# Substitutions in a nanobody designed against Cas2

The starting design was a 116-residue nanobody, modelled lying across the β-strands and adjoining loops of the CRISPR-associated endoribonuclease Cas2 from Thermosipho. All structures and outcomes here were computed, not measured in a laboratory.

Target sequence: MRSIKYILVVYDVNEKRINKVHKVLKKYIIWQQNSTFEGNVTQANIKRMIYELNKKINSKEDSILIYFFNSKTVIRKEVDGIEKWNVSSNFI

Starting nanobody: QLQLVESGGGLVQAGGSLRLSCTASGSTLLMGWFRQGPGKEREFVAVIIWSSGSTYYVDSVKGRFTISRDNAKNTLYLQMNSLKSEDTAVYYCAAVGPRRPGEWYWGKGTRVTVSS

A model of the two together, with the target as the first chain:
Amino acid sequence: MRSIKYILVVYDVNEKRINKVHKVLKKYIIWQQNSTFEGNVTQANIKRMIYELNKKINSKEDSILIYFFNSKTVIRKEVDGIEKWNVSSNFI
Amino acid sequence: QLQLVESGGGLVQAGGSLRLSCTASGSTLLMGWFRQGPGKEREFVAVIIWSSGSTYYVDSVKGRFTISRDNAKNTLYLQMNSLKSEDTAVYYCAAVGPRRPGEWYWGKGTRVTVSS
């Protein structure tokens, strides 16, 4: 078992693709309110999840944002797609 | 626009305690505390994921600081115990809202000074 990370995933995905995105996310983490999922996941499964998400989204219309938490910092990373939110850095 | 109002900073002797508060004007996905010490860059202190209550801390404050929330009041707290001189900093409340989840909103900061 490698390191486990806690993540928060926030998404803005077109209605016609949202069910496919949900199917991917539900394999790894827990649905929350406000278009979010969160949970503990290994680094390897994060990579698999991102790979699967990239196959389900339209990079020109959809946005997925992942926050990673650890004992040193909070890291923000966007999955491929259009940037719908103004962000100055991955650390804040 | 999400607004954050902080309070609770002050002068305290080493070994002492302070409690910081921060009230948000609306719903948040994440709230947390960052700090900037003299001559240093702003650094992460602690964060809480609003919906789940899950918390994360920088290693240097684990066991001494406790982040918590009051959902009914939209208020974030930081209980700081066993304070050390290296904890001297301006402490900033920070939050992410649901409408612009990549954008962080910041309070004006509250100064904490730890004297020996």

Numbering ran sequentially along each chain, with no antibody scheme. The nanobody's Leu30, Val47, Ile49 and Tyr56 covered a patch formed by target Tyr6, Leu8, Tyr67 and Phe69. Its Ser51 and Ser52 hydrogen-bonded to target Glu38, while its Pro101 rested against target Val10, Leu65 and Trp85. Each trial began from the best design so far, the parent sequence.

## Trial 1: Ile49Leu, Tyr56Leu, Arg100Trp, Pro101Trp

Ile49Leu, Tyr56Leu, Arg100Trp and Pro101Trp gave a large predicted loss. Binder Ile49 and Tyr56 had both touched target Tyr6 and Phe69, and the other two positions had met target Trp85. The variant could not be placed reliably, leaving its contacts unknown.

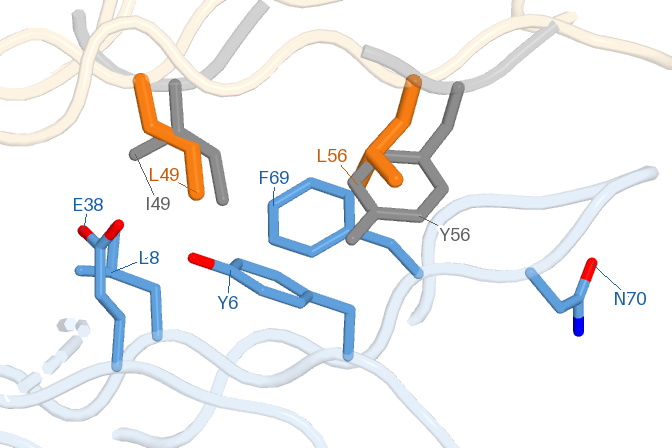
Ile49Leu and Tyr56Leu near target Tyr6 and Phe69, with old side chains gray, new ones orange and target residues blue. In every panel, a dashed line is a polar contact in that particular model; the discussion ignores those that don't recur across predictions.

## Trial 2: Leu30Tyr, Val47Phe

Pairing Leu30Tyr with Val47Phe brought a large predicted loss. Both original side chains had leaned on target Phe69. Two added rings may have crowded that spot, though no dependable pose emerged to confirm it.

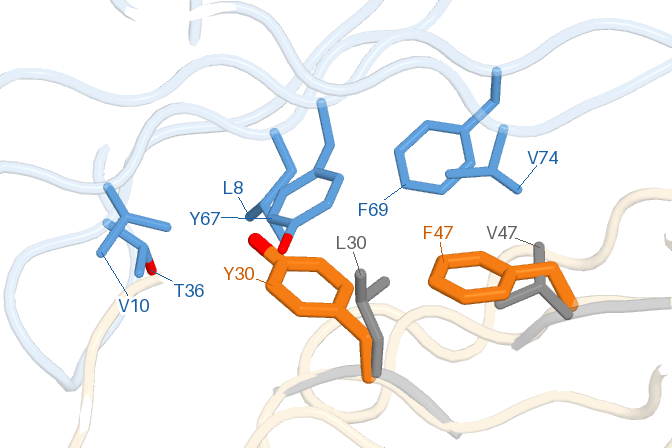
Leu30Tyr and Val47Phe laid onto the earlier pose, near target Tyr67 and Phe69.

## Trial 3: Leu30Ile, Val47Gly, Ser51Pro, Tyr56Phe

Leu30Ile, Val47Gly, Ser51Pro and Tyr56Phe left the prediction essentially unchanged, and the parent sequence stayed. The pose shifted, and binder positions 30 and 47 let go of target Phe69, while Phe56 kept its packing. Binder Pro51 met target Gln33, and binder Ser54 picked up a hydrogen bond to target Glu38, perhaps replacing the one lost at position 51.

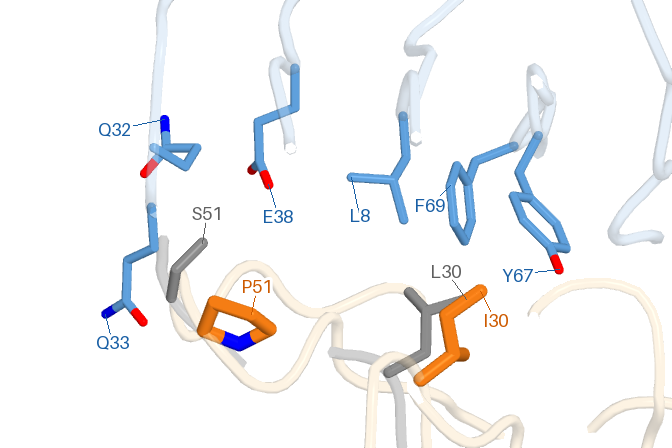
Leu30Ile and Ser51Pro with target Leu8, Gln33, Glu38 and Tyr67.

## Trial 4: Ile49Lys, Ser52Asn, Pro98Tyr, Glu103Asp

With Ile49Lys, Ser52Asn, Pro98Tyr and Glu103Asp came a large predicted loss. The model found no trustworthy arrangement. Binder Ile49 had lain against target Tyr6 and Phe69, where burying a charge could be costly, whereas positions 98 and 103 had only grazed the target.

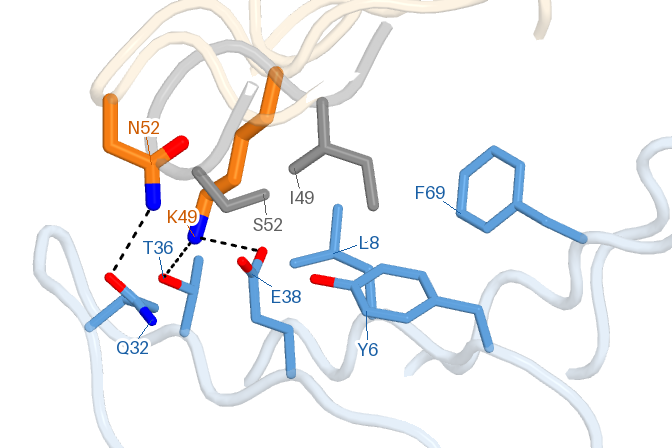
Ile49Lys and Ser52Asn near target Tyr6, Glu38 and Phe69.

## Trial 5: Ile49Glu, Ser51Gly, Pro101Asp, Gly102Thr

Ile49Glu, Ser51Gly, Pro101Asp and Gly102Thr produced a large predicted loss. The new pose was uncertain. In the old one, binder Glu49 would have faced the like-charged target Glu38, and binder Asp101 the nonpolar target Val10 and Leu65, both plausible mismatches.

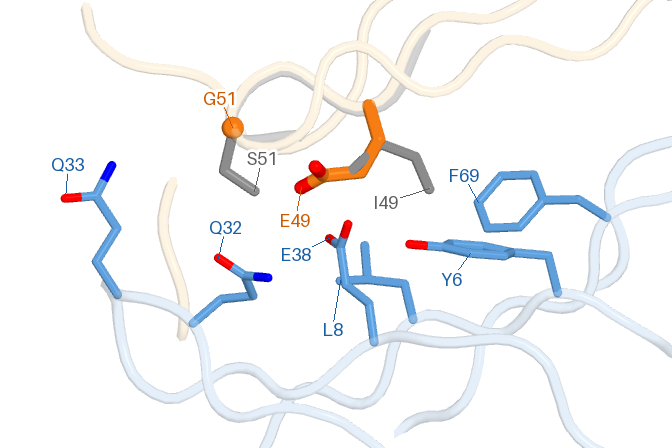
Ile49Glu and Ser51Gly laid onto the earlier pose, near target Tyr6 and Glu38.

## Trial 6: Ser52Arg, Ser54Val, Arg100Trp, Pro101Ile

For Ser52Arg, Ser54Val, Arg100Trp and Pro101Ile, the predicted loss was large. Binder Ser52 had bonded to target Glu38, and the backbone of binder Pro101 to target Tyr67. Bulkier replacements may have disturbed both sites, but without a reliable pose the cause stayed open.

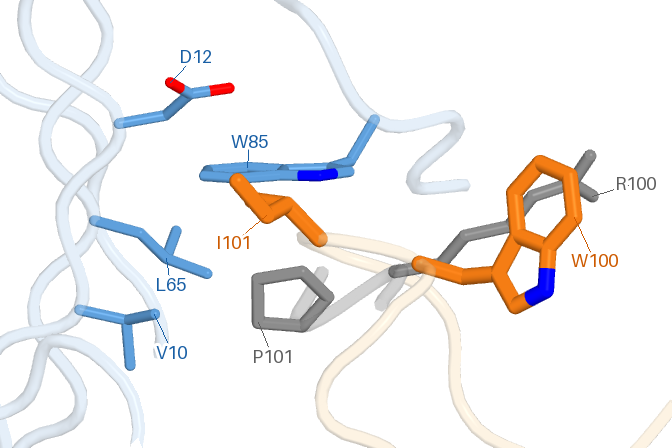
Pro101Ile and Arg100Trp laid onto the earlier pose, near target Val10, Leu65 and Trp85.

## Trial 7: Ile49Leu, Ser52Lys, Pro101Arg, Trp104Arg

Combining Ile49Leu, Ser52Lys, Pro101Arg and Trp104Arg led to a large predicted loss, with no credible placement. Binder Trp104 had covered target Tyr67 and Ile92. Arginine there and at position 101 may have suited the largely nonpolar surroundings poorly.

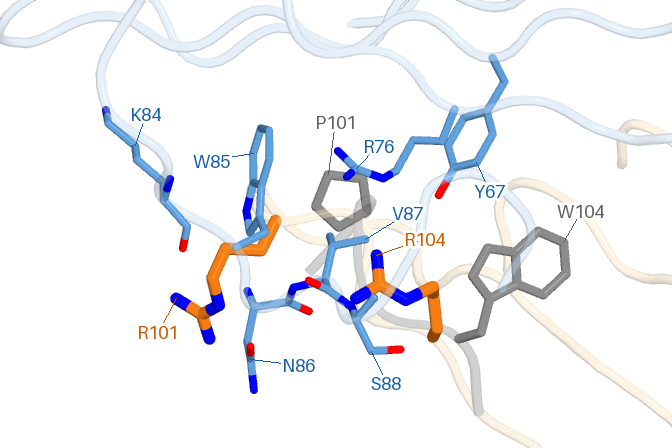
Trp104Arg and Pro101Arg laid onto the earlier pose, near target Tyr67, Arg76 and Trp85.

## Trial 8: Leu30Phe, Ser54Val

Leu30Phe and Ser54Val gave a predicted gain, and both entered the parent sequence. Each position kept its partners: target Leu8, Tyr67 and Phe69 for binder Phe30, and target Tyr6 for binder Val54. Extra nonpolar surface probably fitted this aromatic patch better, although neither substitution was tested alone. Elsewhere, binder Val96 reached target Tyr67, while packing against target Val74 was lost.

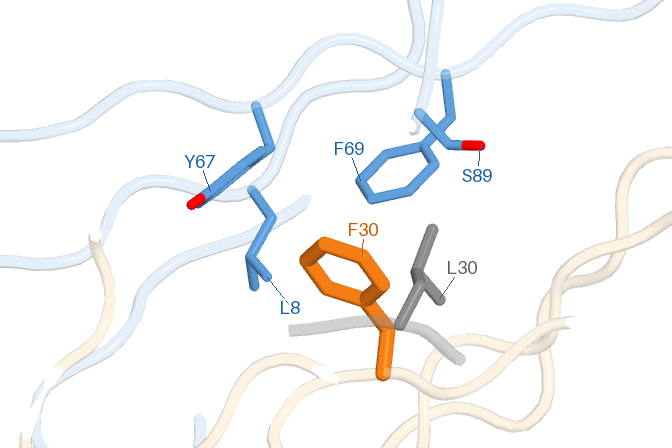
Leu30Phe with target Leu8, Tyr67 and Phe69.

## Trial 9: Phe30Leu, Trp50Gly, Ser52Gly, Thr55Arg

Phe30Leu, Trp50Gly, Ser52Gly and Thr55Arg resulted in a large predicted loss. Binder Leu30 fell short of target Leu8, and binder positions 51 and 52 both lost their hydrogen bonds to target Glu38. Two new glycines may also have loosened the loop.

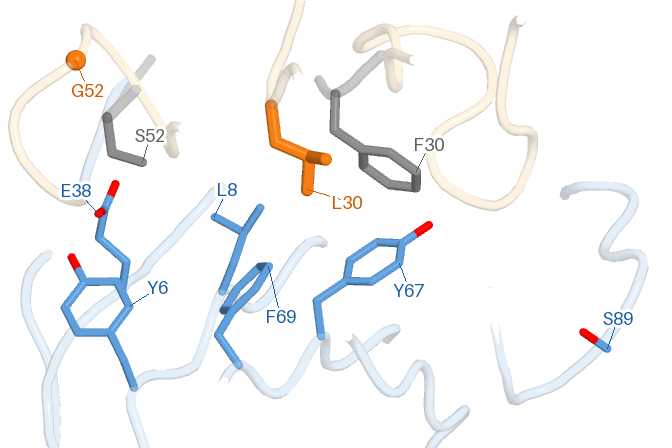
Phe30Leu and Ser52Gly with target Leu8, Glu38 and Phe69.

## Trial 10: Pro98Tyr, Pro101Asn, Glu103Asp, Trp104Pro

With Pro98Tyr, Pro101Asn, Glu103Asp and Trp104Pro came a predicted gain, and all four were carried forward. Binder Tyr98 added a hydrogen bond to target Asn34. Binder Asn101 traded proline's contacts for a backbone hydrogen bond to target Arg76, which also formed a salt bridge with binder Asp103, a previously unengaged position.

Binder position 104 switched from target Ile92 to target Phe91, around which the binder's Phe30, Phe34 and Val96 also gathered. The loop seemed to have found a new fit, for which no single substitution could be credited.

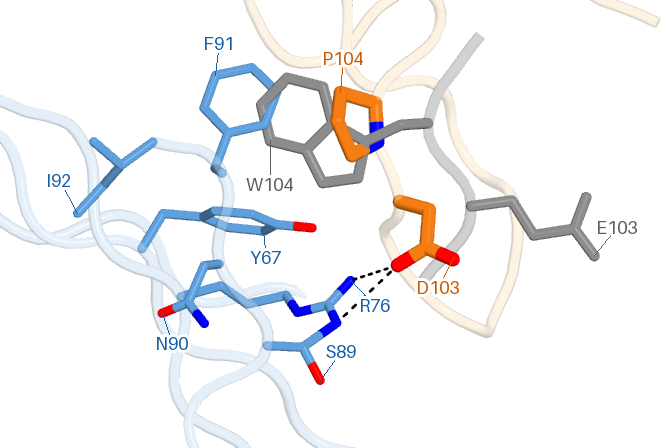
Trp104Pro and Glu103Asp with target Arg76, Phe91 and Ile92.

## Trial 11: Val47Met, Arg100Tyr

Val47Met and Arg100Tyr caused a large predicted loss. Binder Met47 still touched target Phe69, but binder Tyr100 gave up arginine's salt bridge to target Asp12 and its hydrogen bond to the backbone of target Glu61. The missing positive charge seemed the likelier cause, though binder Tyr98 also lost its hydrogen bond.

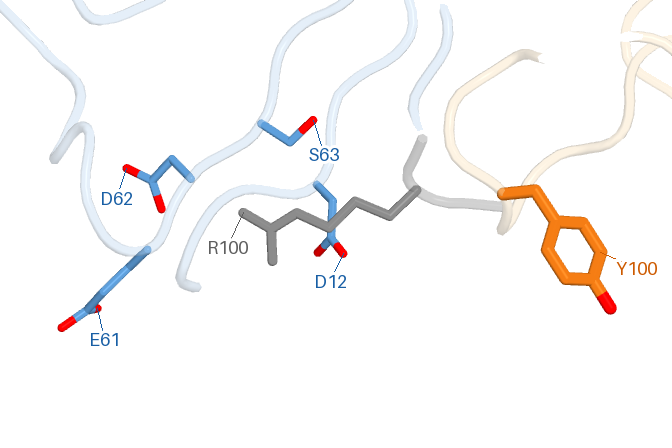
Arg100Tyr near target Asp12 and Glu61.

## Trial 12: Ser51Lys, Val96Ile

Ser51Lys together with Val96Ile yielded a predicted loss. Binder Lys51 made fuller contact with target Gln33, but binder Ile96 lost target Phe91, and binder Tyr98 left target Asn34. The larger side chain at position 96 may have nudged the loop out of place.

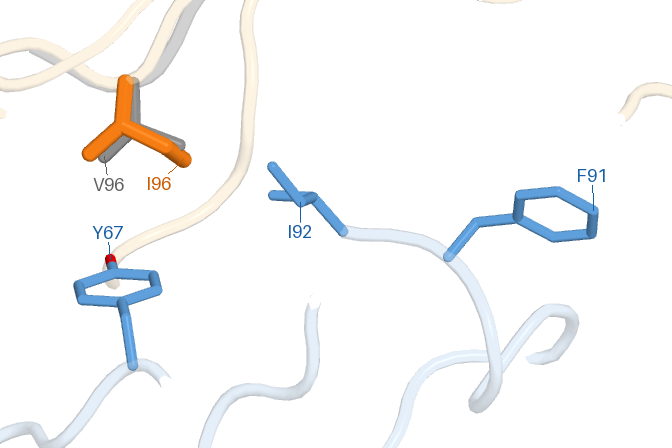
Val96Ile with target Tyr67 and Phe91.

## Trial 13: Tyr98Ser, Gly102Glu

The outcome of Tyr98Ser and Gly102Glu was a predicted loss. Binder Ser98, presumably too short, no longer held target Asn34. Backbone hydrogen bonds from binder position 102 to target Tyr67 and from binder Asn101 to target Arg76 also disappeared, suggesting that glycine had allowed a useful loop shape.

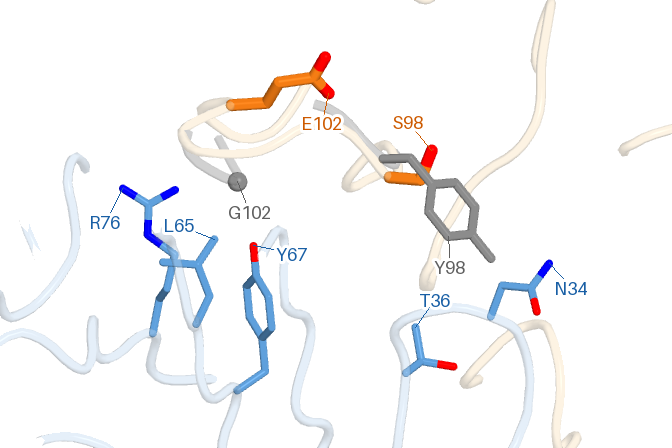
Gly102Glu and Tyr98Ser with target Asn34, Tyr67 and Arg76.

## Trial 14: Phe30Ile, Gly102Tyr

Phe30Ile and Gly102Tyr brought a large predicted loss. Binder Ile30 picked up target Ile92 but dropped target Val74 and Phe91. Binder Tyr102 found packing against target Val10 and Leu65 yet, like glutamate before it, lacked the backbone bond to target Tyr67. The new contacts apparently did not make up for the old.

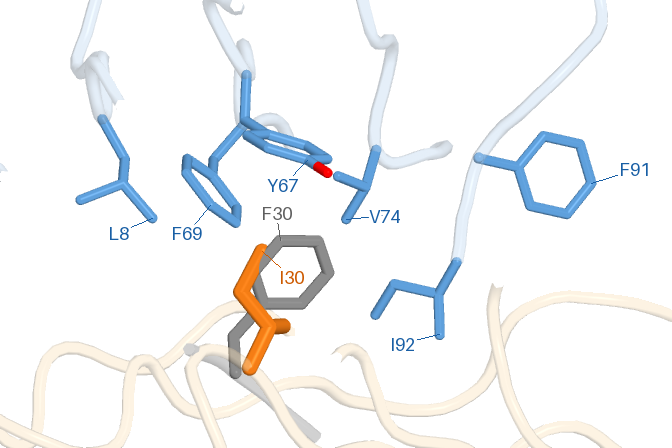
Phe30Ile with target Val74, Phe91 and Ile92.

## Trial 15: Phe30Leu, Val54Tyr, Tyr98Leu, Pro104Trp

After Phe30Leu, Val54Tyr, Tyr98Leu and Pro104Trp, the predicted loss was large. Binder Tyr54 stayed on target Tyr6, but binder positions 30, 96 and 104 all parted from target Phe91, and binder Leu98 could not replace tyrosine's hydrogen bond to target Asn34. Both disruptions probably contributed.

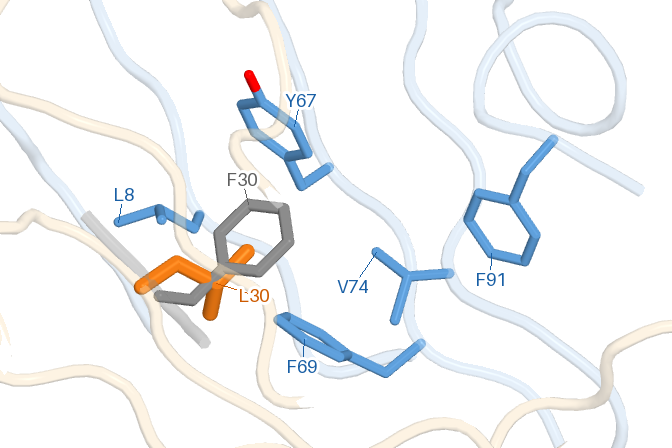
Phe30Leu with target Leu8, Tyr67, Phe69 and Phe91.

## Trial 16: Ser52Leu, Tyr56Thr

Introducing Ser52Leu and Tyr56Thr meant a predicted loss. Binder Leu52 touched target Gln32 and Glu38 but had no hydroxyl for serine's hydrogen bond. Binder Thr56 kept only target Asn70, apparently too small to span target Tyr6 and Phe69 as the ring had.

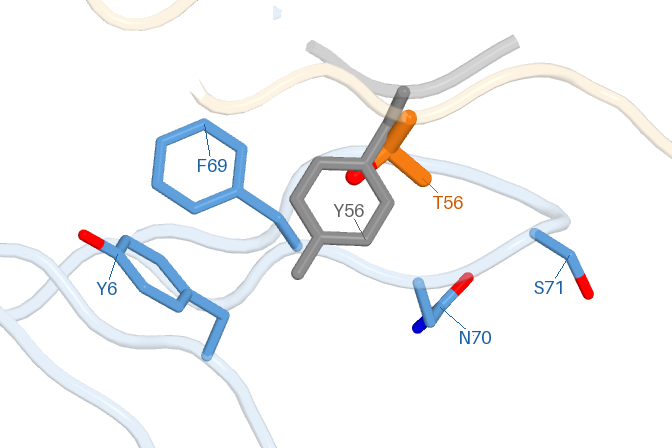
Tyr56Thr with target Tyr6, Phe69 and Asn70.

## Trial 17: Ser52Gly, Arg100Asp

Ser52Gly and Arg100Asp produced a predicted loss. Binder Gly52 gave up the hydrogen bond to target Glu38. Binder Asp100 made no lasting contact, plausibly repelled by arginine's former partners, target Asp12 and Glu61.

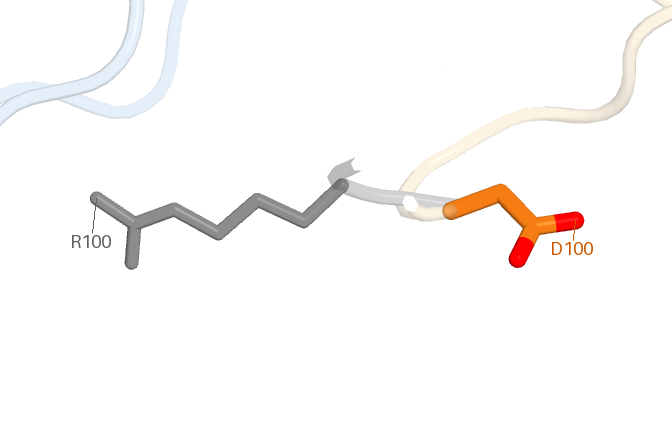
Arg100Asp with the old binder laid onto the new pose and no target residue near enough to draw.

## The resulting design

The best design overall came from trial 10 and carried Leu30Phe, Ser54Val, Pro98Tyr, Pro101Asn, Glu103Asp and Trp104Pro. It showed a large predicted gain over the start, with moderate confidence in its modelled interface.

Final nanobody: QLQLVESGGGLVQAGGSLRLSCTASGSTLFMGWFRQGPGKEREFVAVIIWSSGVTYYVDSVKGRFTISRDNAKNTLYLQMNSLKSEDTAVYYCAAVGYRRNGDPYWGKGTRVTVSS

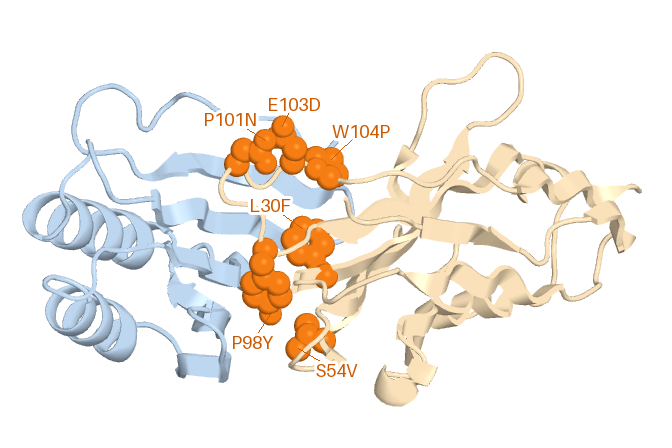
The final complex, with Cas2 pale blue, the nanobody pale orange and side chains that differ from the start as orange spheres.

## What the predictions favored

The predictions favored a nonpolar center. Binder Phe30 spanned target Leu8, Tyr67, Phe69, Val74 and Phe91, with the binder's compact Val96 and Pro104 also against that last ring. Binder Ile49, Val54 and an aromatic residue at 56 covered target Tyr6.

Around this center they favored matched polar partners: a small hydroxyl at binder position 52 for target Glu38, tyrosine at 98 for target Asn34, arginine at 100 for target Asp12, and aspartate at 103 for target Arg76. Binder Asn101 and Gly102 supplied backbone hydrogen bonds.

They disfavored designs with a charge at binder position 49 or 101, a smaller replacement for Phe30, bulk at 102, or no positive charge at 100. Because substitutions always came in groups, each of these preferences remained an inference.